# A nanobody against the lipoyl domain of bovine pyruvate dehydrogenase

An exposed lysine on a hairpin turn marked one end of the binding site. The target was the lipoyl-binding domain of the dihydrolipoyllysine-residue acetyltransferase component of the Bos taurus pyruvate dehydrogenase complex, in which that lysine normally carries the lipoyl cofactor. The binder was a nanobody of 122 residues.

Target sequence: HMQVLLPALSPTMTMGTVQRWEKKVGEKLNEGDLLAEIETDKATIGFEVQEEGYLAKILIPEGTRDVPLGTPLCIIV

Starting nanobody: DVQLVESGGGLVQPGGSLRLSCAASGFTFSDYIMGWFRQAPGKEREFIGAISPDGSVKWYAYSEKGRFTISRDNSKNTLYLQMNSLRPEDTAVYYCAAQKLKRGYSSGEDYWGQGTLVTVSS

Backbone model:
Amino acid sequence: HMQVLLPALSPTMTMGTVQRWEKKVGEKLNEGDLLAEIETDKATIGFEVQEEGYLAKILIPEGTRDVPLGTPLCIIV
Amino acid sequence: DVQLVESGGGLVQPGGSLRLSCAASGFTFSDYIMGWFRQAPGKEREFIGAISPDGSVKWYAYSEKGRFTISRDNSKNTLYLQMNSLRPEDTAVYYCAAQKLKRGYSSGEDYWGQGTLVTVSS
Repeated sequence: HMQVLLPALSPTMTMGTVQRWEKKVGEKLNEGDLLAEIETDKATIGFEVQEEGYLAKILIPEGTRDVPLGTPLCIIV
Repeated sequence: DVQLVESGGGLVQPGGSLRLSCAASGFTFSDYIMGWFRQAPGKEREFIGAISPDGSVKWYAYSEKGRFTISRDNSKNTLYLQMNSLRPEDTAVYYCAAQKLKRGYSSGEDYWGQGTLVTVSS
């Protein structure tokens, strides 16, 4: 399994907001699926899986503001 | 010594396509999140997209969604950006960057390339 961490998505970014999760815990993930939207001070960023798997756990609920870089967002199996 | 060297930039017509490459050396490429940024004249450097160390997760700025595809080949230590449907507004210097992200820690991008110029003009 894998933890997905929040990376730097802007040269000046120190934290982001998890705006929305597009998948539910336990849902199958297919190549190219959008998992969530992250809001930064510069843009809205989507993150996508590139392999089949399952969303095992959401660690940061949607609507959570001021999430620091390096925070685990979810677990994929 | 760490090096990130972008290539593949040049002059392209509106509506055209271009594939950028970023060759990496001096660090363990497969441990790093790799990303593409660009900077147009007079503007701030902006995020385009990033890809996880094993390639299993990608991040994209929504303004570029659908036109640009980021990919990596860890056997060649190379990051790619496929750009389609190019517009004059895409004219910029394109940079690759590397960050090694650890749980509970990141200070942003660790390494930057020198950039490759893309000009979209008739």

Every structure and outcome here came from computation, and none was measured. Residues are numbered sequentially along each chain, without an antibody numbering scheme. Each mutant was compared with the parent sequence, meaning the best design up to that point, and all edits were in the nanobody.

In the starting model, the nanobody's CDR2 and the adjoining framework ran along target residues Thr44 to Gln50, joined to them by backbone hydrogen bonds. CDR3 lay over the target's Pro7, Ala8 and Leu69, while framework residue Glu44 formed a salt bridge with the target's exposed lysine, Lys42.

## CDR2 and the target's strand edge

The Asp54Trp mutant was predicted to bind far worse. Asp54 had only grazed target Met2, and with tryptophan there the nanobody could not be placed reliably. The CDR2 turn may have been unable to accommodate so large a ring, but no dependable contacts were available to show it.

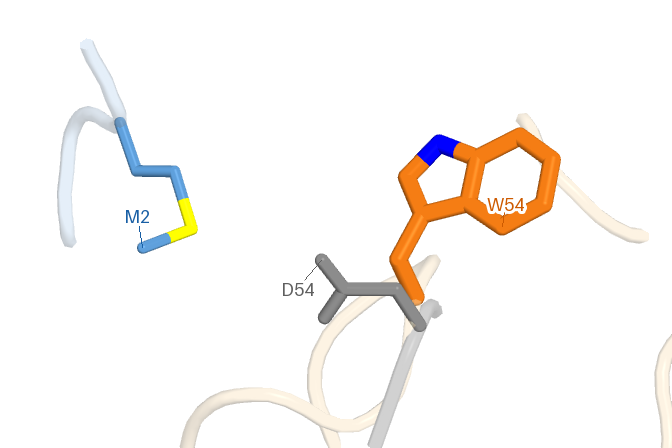
Asp54Trp near target Met2, with the old side chain in gray, the new one in orange and the target's residues in blue. In every panel, a dashed line is a polar contact in that particular model; the text counts only contacts that most of the models share.

Lys58Arg together with Gln99Phe gave a large predicted loss. In the parent sequence, Lys58 made a backbone hydrogen bond with target Glu48 and rested against Gln50. Gln99 lay on target Pro7 and Ala8 and hydrogen bonded to the Ala8 backbone, which a phenylalanine side chain cannot do. The mutant had no trustworthy bound arrangement, and the effects of the two edits could not be separated.

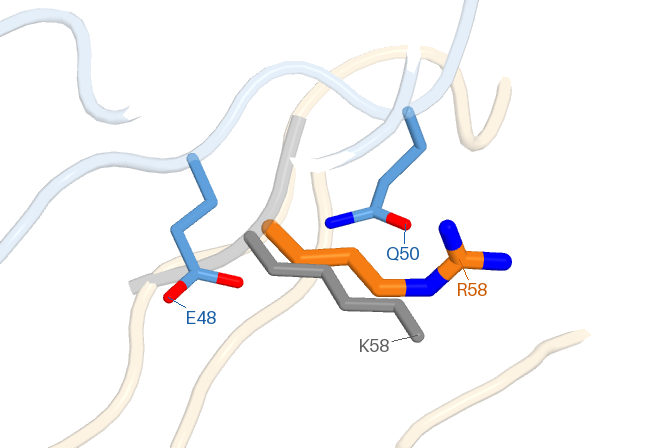
Lys58Arg with target Glu48 and Gln50.

Gly55His left predicted affinity about the same. The glycine had been at the fringe of target Gln50, and histidine merely brushed Gln50 and Glu51. This position seemed too peripheral for the added ring to matter.

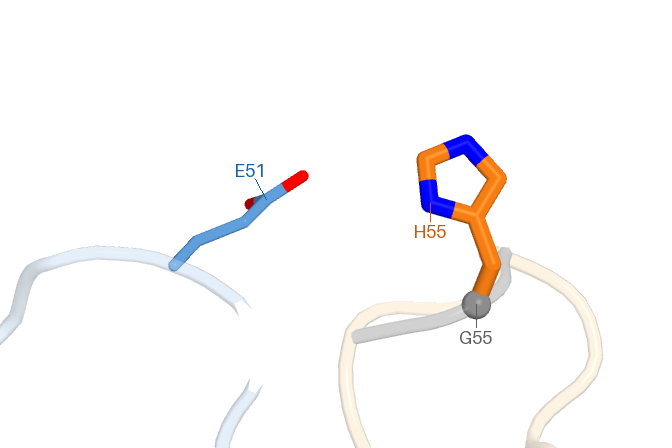
Gly55His beside target Glu51.

With Lys58Leu and Leu101Ile, the modelled interaction was essentially unchanged. Leu58 kept the backbone bond to target Glu48 and the contact with Gln50, neither of which required a positive charge. In CDR3, Ile101 covered target Leu5 and Pro7 as leucine had, and also reached Gly70.

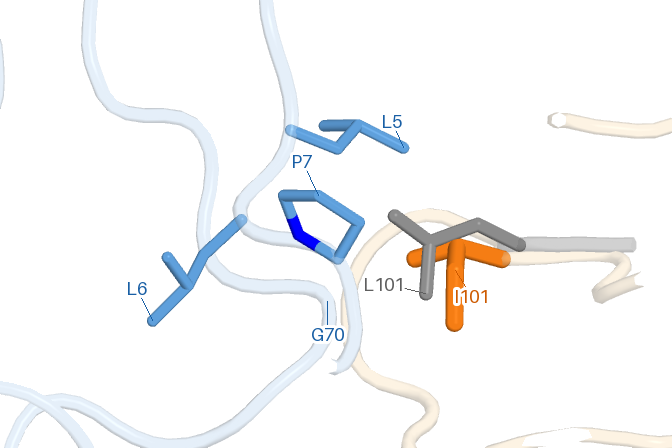
Leu101Ile among target Leu5, Leu6, Pro7 and Gly70.

Pairing Lys58Trp with Gly108Phe made no appreciable difference to predicted binding. Trp58 preserved the backbone pairing and added a hydrogen bond and packing with target Glu48. Phe108 reached target Pro7 and Leu69, where glycine had offered little. Contacts shifted elsewhere too, with binder Leu101 leaving target Pro7 and binder Val57 leaving target Val4, so the new packing may only have replaced the old.

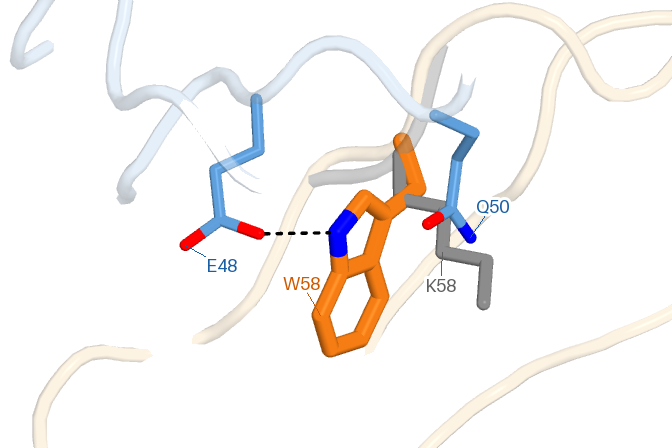
Lys58Trp alongside target Glu48 and Gln50.

## The nonpolar patch around target Pro7 and its borders

Predicted affinity decreased with Val57Ile and Gln99Ile. The larger Ile57 kept target Val4 but exchanged Phe47 for Met2 and Val49. Ile99 still touched target Ala8, yet lost both Pro7 and the hydrogen bond to the Ala8 backbone. Leaving that backbone without its polar partner was a plausible cost, although neither edit was tested alone.

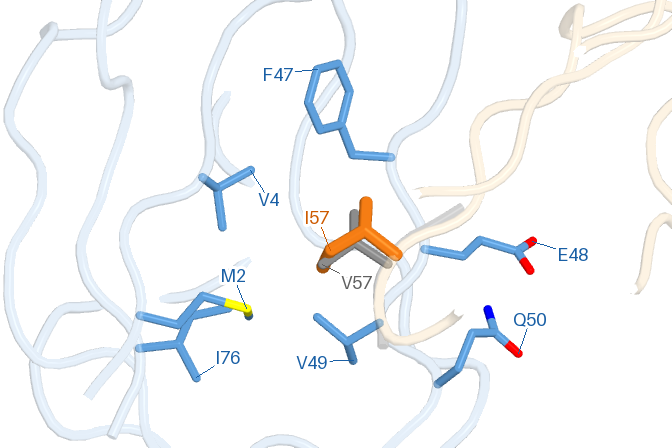
Val57Ile with target Met2, Val4, Phe47, Val49 and Ile76 among the surrounding residues.

Trp59Leu made the modelled interaction far weaker. The tryptophan had spanned a nonpolar surface formed by target Val4, Pro7, Leu9, Ile45 and Phe47. Leucine retained Pro7, Ile45 and Phe47 but fell short of Val4 and Leu9. Hydrophobic character alone was apparently insufficient, and the breadth of the indole ring seemed to be what suited this patch.

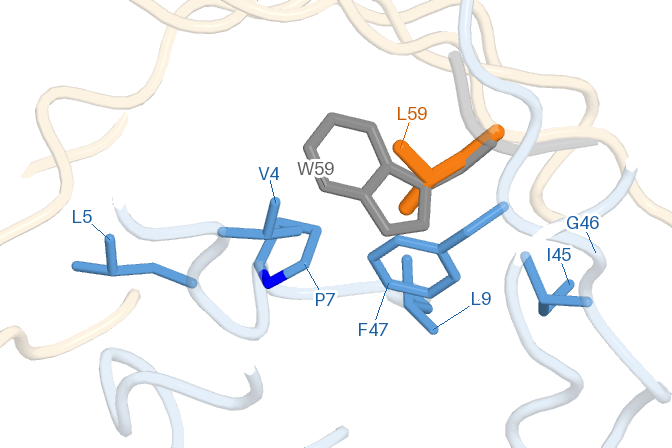
Trp59Leu against target Val4, Pro7, Leu9, Ile45 and Phe47.

The Ser56Met mutant was predicted to bind about as well as the parent sequence. Methionine kept serine's backbone bond to target Gln50 and its contact with Glu51, and extended to Met2. Meanwhile binder Trp59 lost target Leu9 and binder Leu101 lost target Leu5, which may have offset the addition.

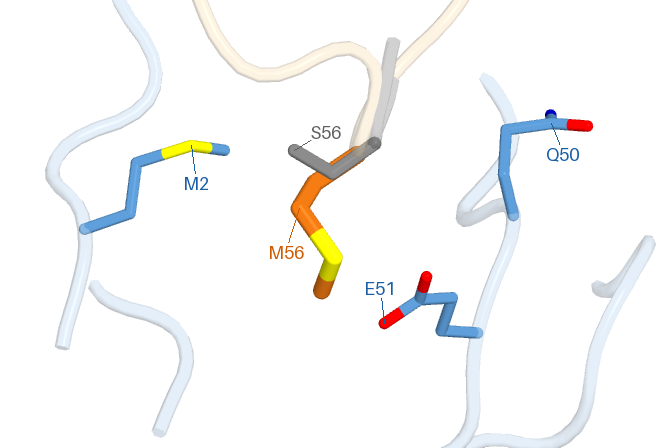
Ser56Met with target Met2, Gln50 and Glu51.

Leu101Ile combined with Ser106Arg was predicted to diminish binding. Ser106 had rested on target Leu69, and arginine went further, hydrogen bonding to the backbone of Ser10, Pro11 and Met13. Ile101 stayed on target Pro7 but traded Leu5 for Ala8 and Leu69. In CDR2, Val57 lost target Phe47 and Trp59 lost target Leu9. The new polar bonds may have come at the expense of central nonpolar packing.

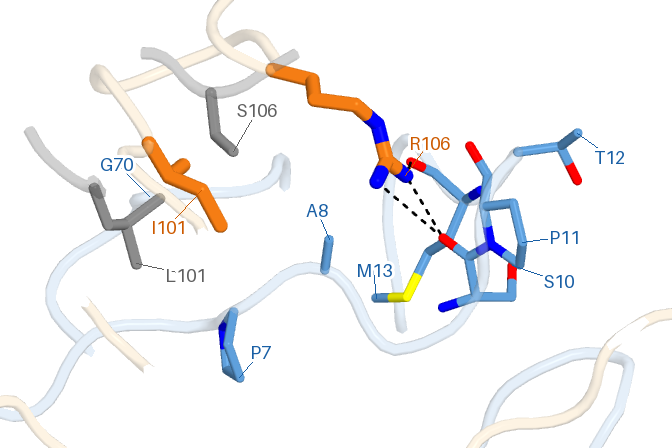
Leu101Ile and Ser106Arg with target Pro7, Ala8, Ser10 through Met13, and Gly70.

## Binder position 58, opposite target Glu48

Lys58Thr produced a predicted loss. Threonine maintained the backbone bond to target Glu48 and even added a hydrogen bond to Gln50. However, binder Asp54 now sat close to target Glu51, and repulsion between these acids could have outweighed the extra bond.

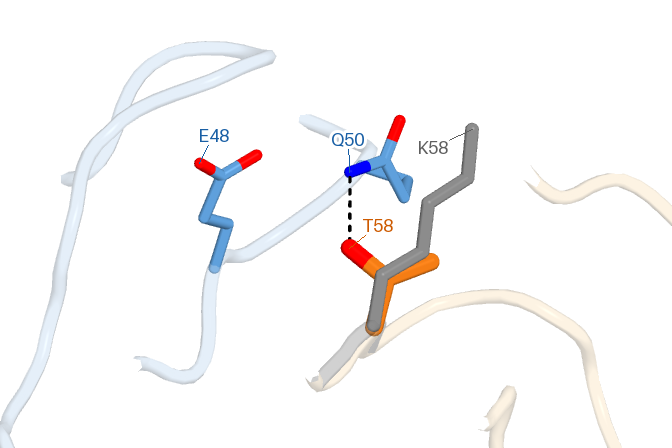
Lys58Thr next to target Glu48 and Gln50.

For Lys58Gln, predicted affinity decreased sharply. The model gave no reliable placement to compare with lysine's contacts at target Glu48 and Gln50, so the cause remained unclear. Loss of charge could not be the whole explanation, since leucine and tryptophan had been tolerated here, albeit in double mutants.

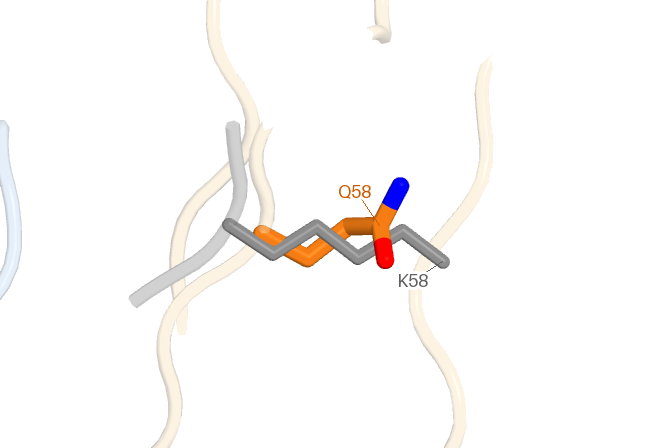
Lys58Gln, with the parent nanobody superimposed on the mutant's pose.

## CDR3 and CDR2 at the rims of the site

Ser106Arg with Glu109Tyr gave a predicted gain, and this mutant became the parent sequence. Glu109 had only skimmed target Ala8, Ser10 and Pro11, whereas tyrosine lay against Ala8 and hydrogen bonded to its backbone. At position 106, contact moved from target Leu69 to Pro68. A ring bearing a hydroxyl plausibly suited the small alanine and its accessible backbone, but the gain could be assigned only to the pair.

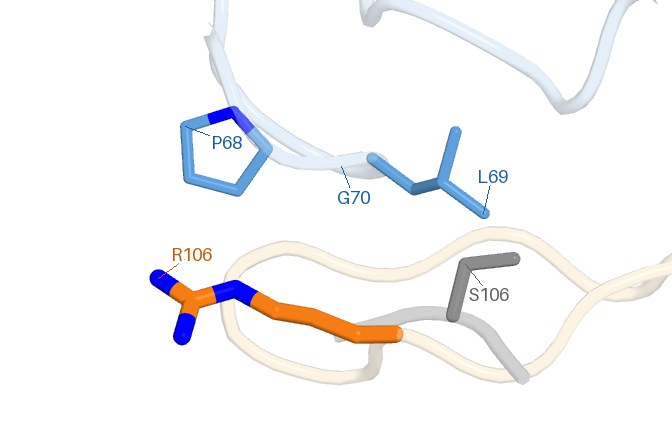
Ser106Arg near target Pro68, Leu69 and Gly70.

Ser56Tyr was predicted to boost binding slightly and was carried forward. In this parent sequence, serine had contributed just its backbone bond to target Gln50. Tyrosine kept that bond and settled against Met2 and Glu51, probably covering surface that the short serine left open.

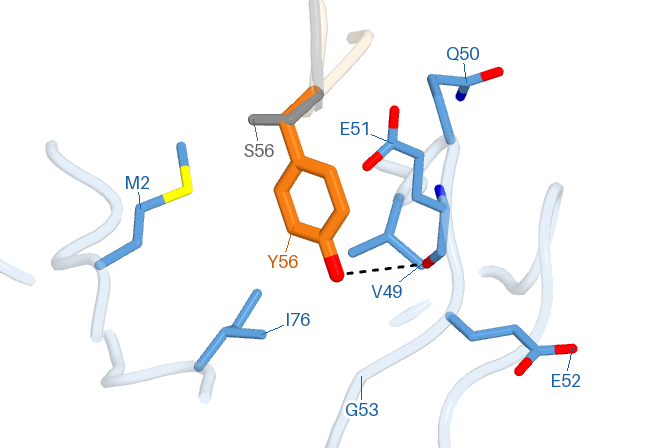
Ser56Tyr with target Met2, Val49 through Gly53, and Ile76.

After Tyr56Met, predicted affinity held about level, so tyrosine stayed. Methionine reproduced the contacts with target Met2 and Glu51 and the backbone bond to Gln50. An aromatic ring therefore did not appear essential. Methionine had also matched serine earlier, which suggested that the differences among all three were small.

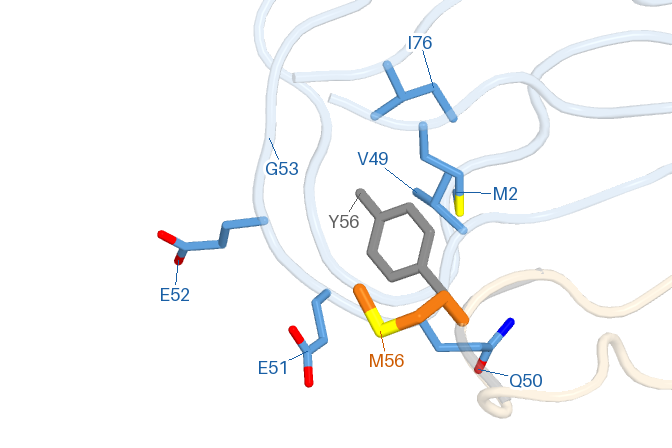
Tyr56Met amid target Met2, Val49 through Gly53, and Ile76.

The modelled interaction grew stronger with Ser52Met and Arg106Ser, and both edits entered the parent sequence. Arg106 had by now only a glancing contact with target Leu69, while the restored serine sat against it, and nearby binder Gly104 regained its backbone bond to target Gly70. Position 52 remained marginal, near target Met2 as serine and Leu5 as methionine. On the framework, Tyr62 gained target Leu34 and Trp112 gained target Pro11, although binder Ile33 and Arg45 lost contacts. Better seating of CDR3 was one possible explanation, but an indirect effect of Met52 could not be excluded.

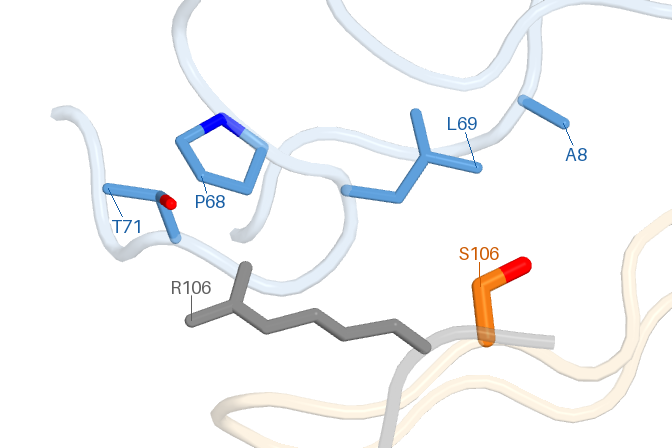
Arg106Ser with target Ala8, Pro68, Leu69 and Thr71.

## Binder position 99, opposite target Ala8

The mutant carrying Gln99Val and Tyr105Asn was predicted to bind far worse. Valine made no lasting contact with the target, giving up glutamine's packing on Pro7 and Ala8 and its bond to the Ala8 backbone. Position 105 stayed at the margin near target Leu69 with either side chain. A new salt bridge from binder Lys65 to target Glu48 did not make up the difference.

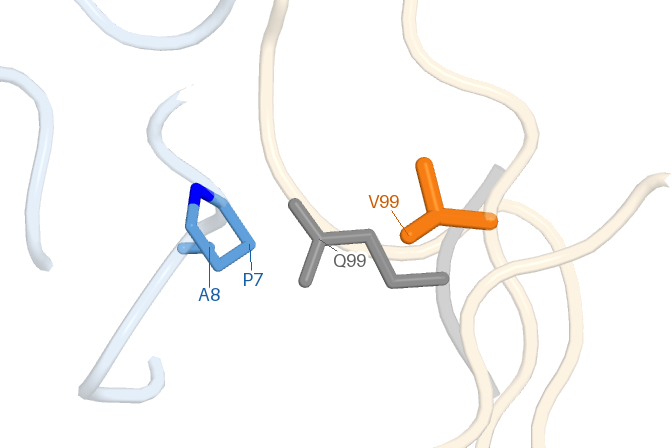
Gln99Val in the double mutant, with target Pro7 and Ala8.

Gln99Val alone also brought a large predicted loss, showing that this edit was sufficient without Tyr105Asn. Valine again failed to engage target Pro7 and Ala8, and binder Leu101 again lost target Leu6. The short, branched side chain presumably lacked both the reach and the polar tip that this loop called for.

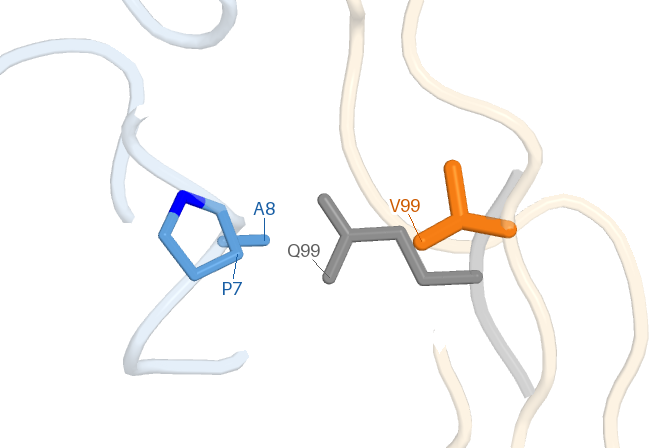
Gln99Val as a single edit, with target Pro7 and Ala8.

Gln99Asp plus Arg103Asp weakened the modelled interaction greatly. Asp99 scarcely reached target Ala8, and Asp103 lost arginine's contact with target Pro72. Aspartate is shorter than glutamine and, when charged, cannot donate a hydrogen bond from its side chain. Added negative charge may also have been unfavorable against this acidic domain, though the share of each edit was unresolved.

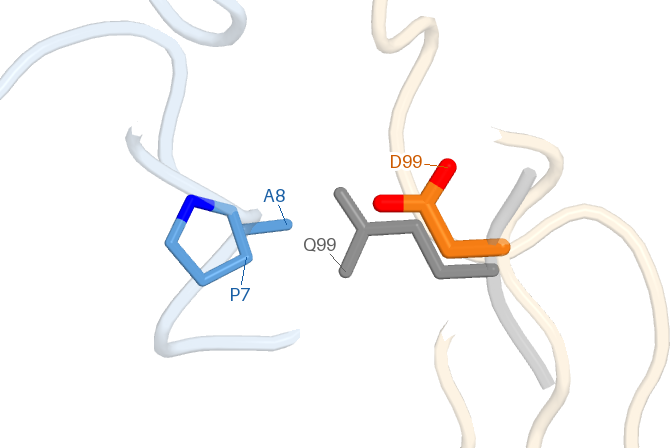
Gln99Asp with target Pro7 and Ala8.

## The whole interface

The best design overall was the parent sequence established by Ser52Met and Arg106Ser. It differed from the start by Ser52Met, Ser56Tyr and Glu109Tyr, position 106 having returned to serine. It was predicted to bind far better than the starting nanobody, with a confidently modelled interface.

Final nanobody: DVQLVESGGGLVQPGGSLRLSCAASGFTFSDYIMGWFRQAPGKEREFIGAIMPDGYVKWYAYSEKGRFTISRDNSKNTLYLQMNSLRPEDTAVYYCAAQKLKRGYSSGYDYWGQGTLVTVSS

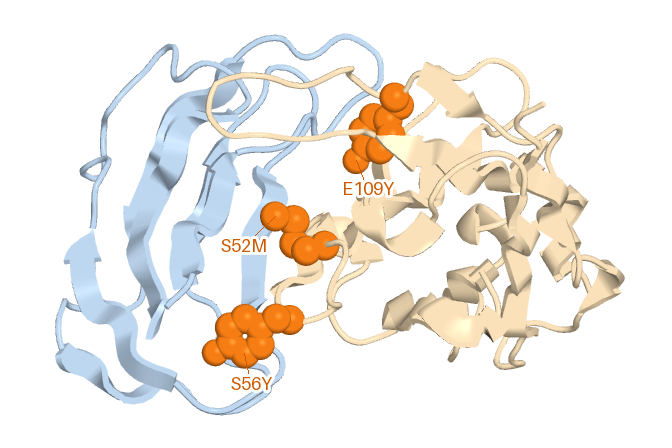
The final complex, with the target in pale blue, the nanobody in pale orange and the side chains that differ from the start as orange spheres.

The predictions favored a binder that paired its backbone with the target's Thr44 to Gln50 stretch through positions 56, 58, 60 and 62, and laid a broad aromatic side chain, Trp59, across the neighboring nonpolar patch. They also favored glutamine at position 99, long enough to lie on target Pro7 and able to hydrogen bond to the Ala8 backbone. At the rims, tyrosine at binder position 56 offered a slight predicted advantage over serine, with methionine comparable to either. Tyr109 against target Ala8, the small Ser106 against target Leu69, and Met52 were each supported only as part of a paired edit.

The predictions argued against shrinking Trp59 to leucine, putting tryptophan at position 54, or exchanging Lys58 for threonine or glutamine. Every mutant that replaced Gln99 with a nonpolar or acidic residue was also predicted to bind worse. Extra hydrogen bonds did not reliably help, and the favored designs added contact at the edges while keeping the strand pairing, Trp59 and Gln99 in place.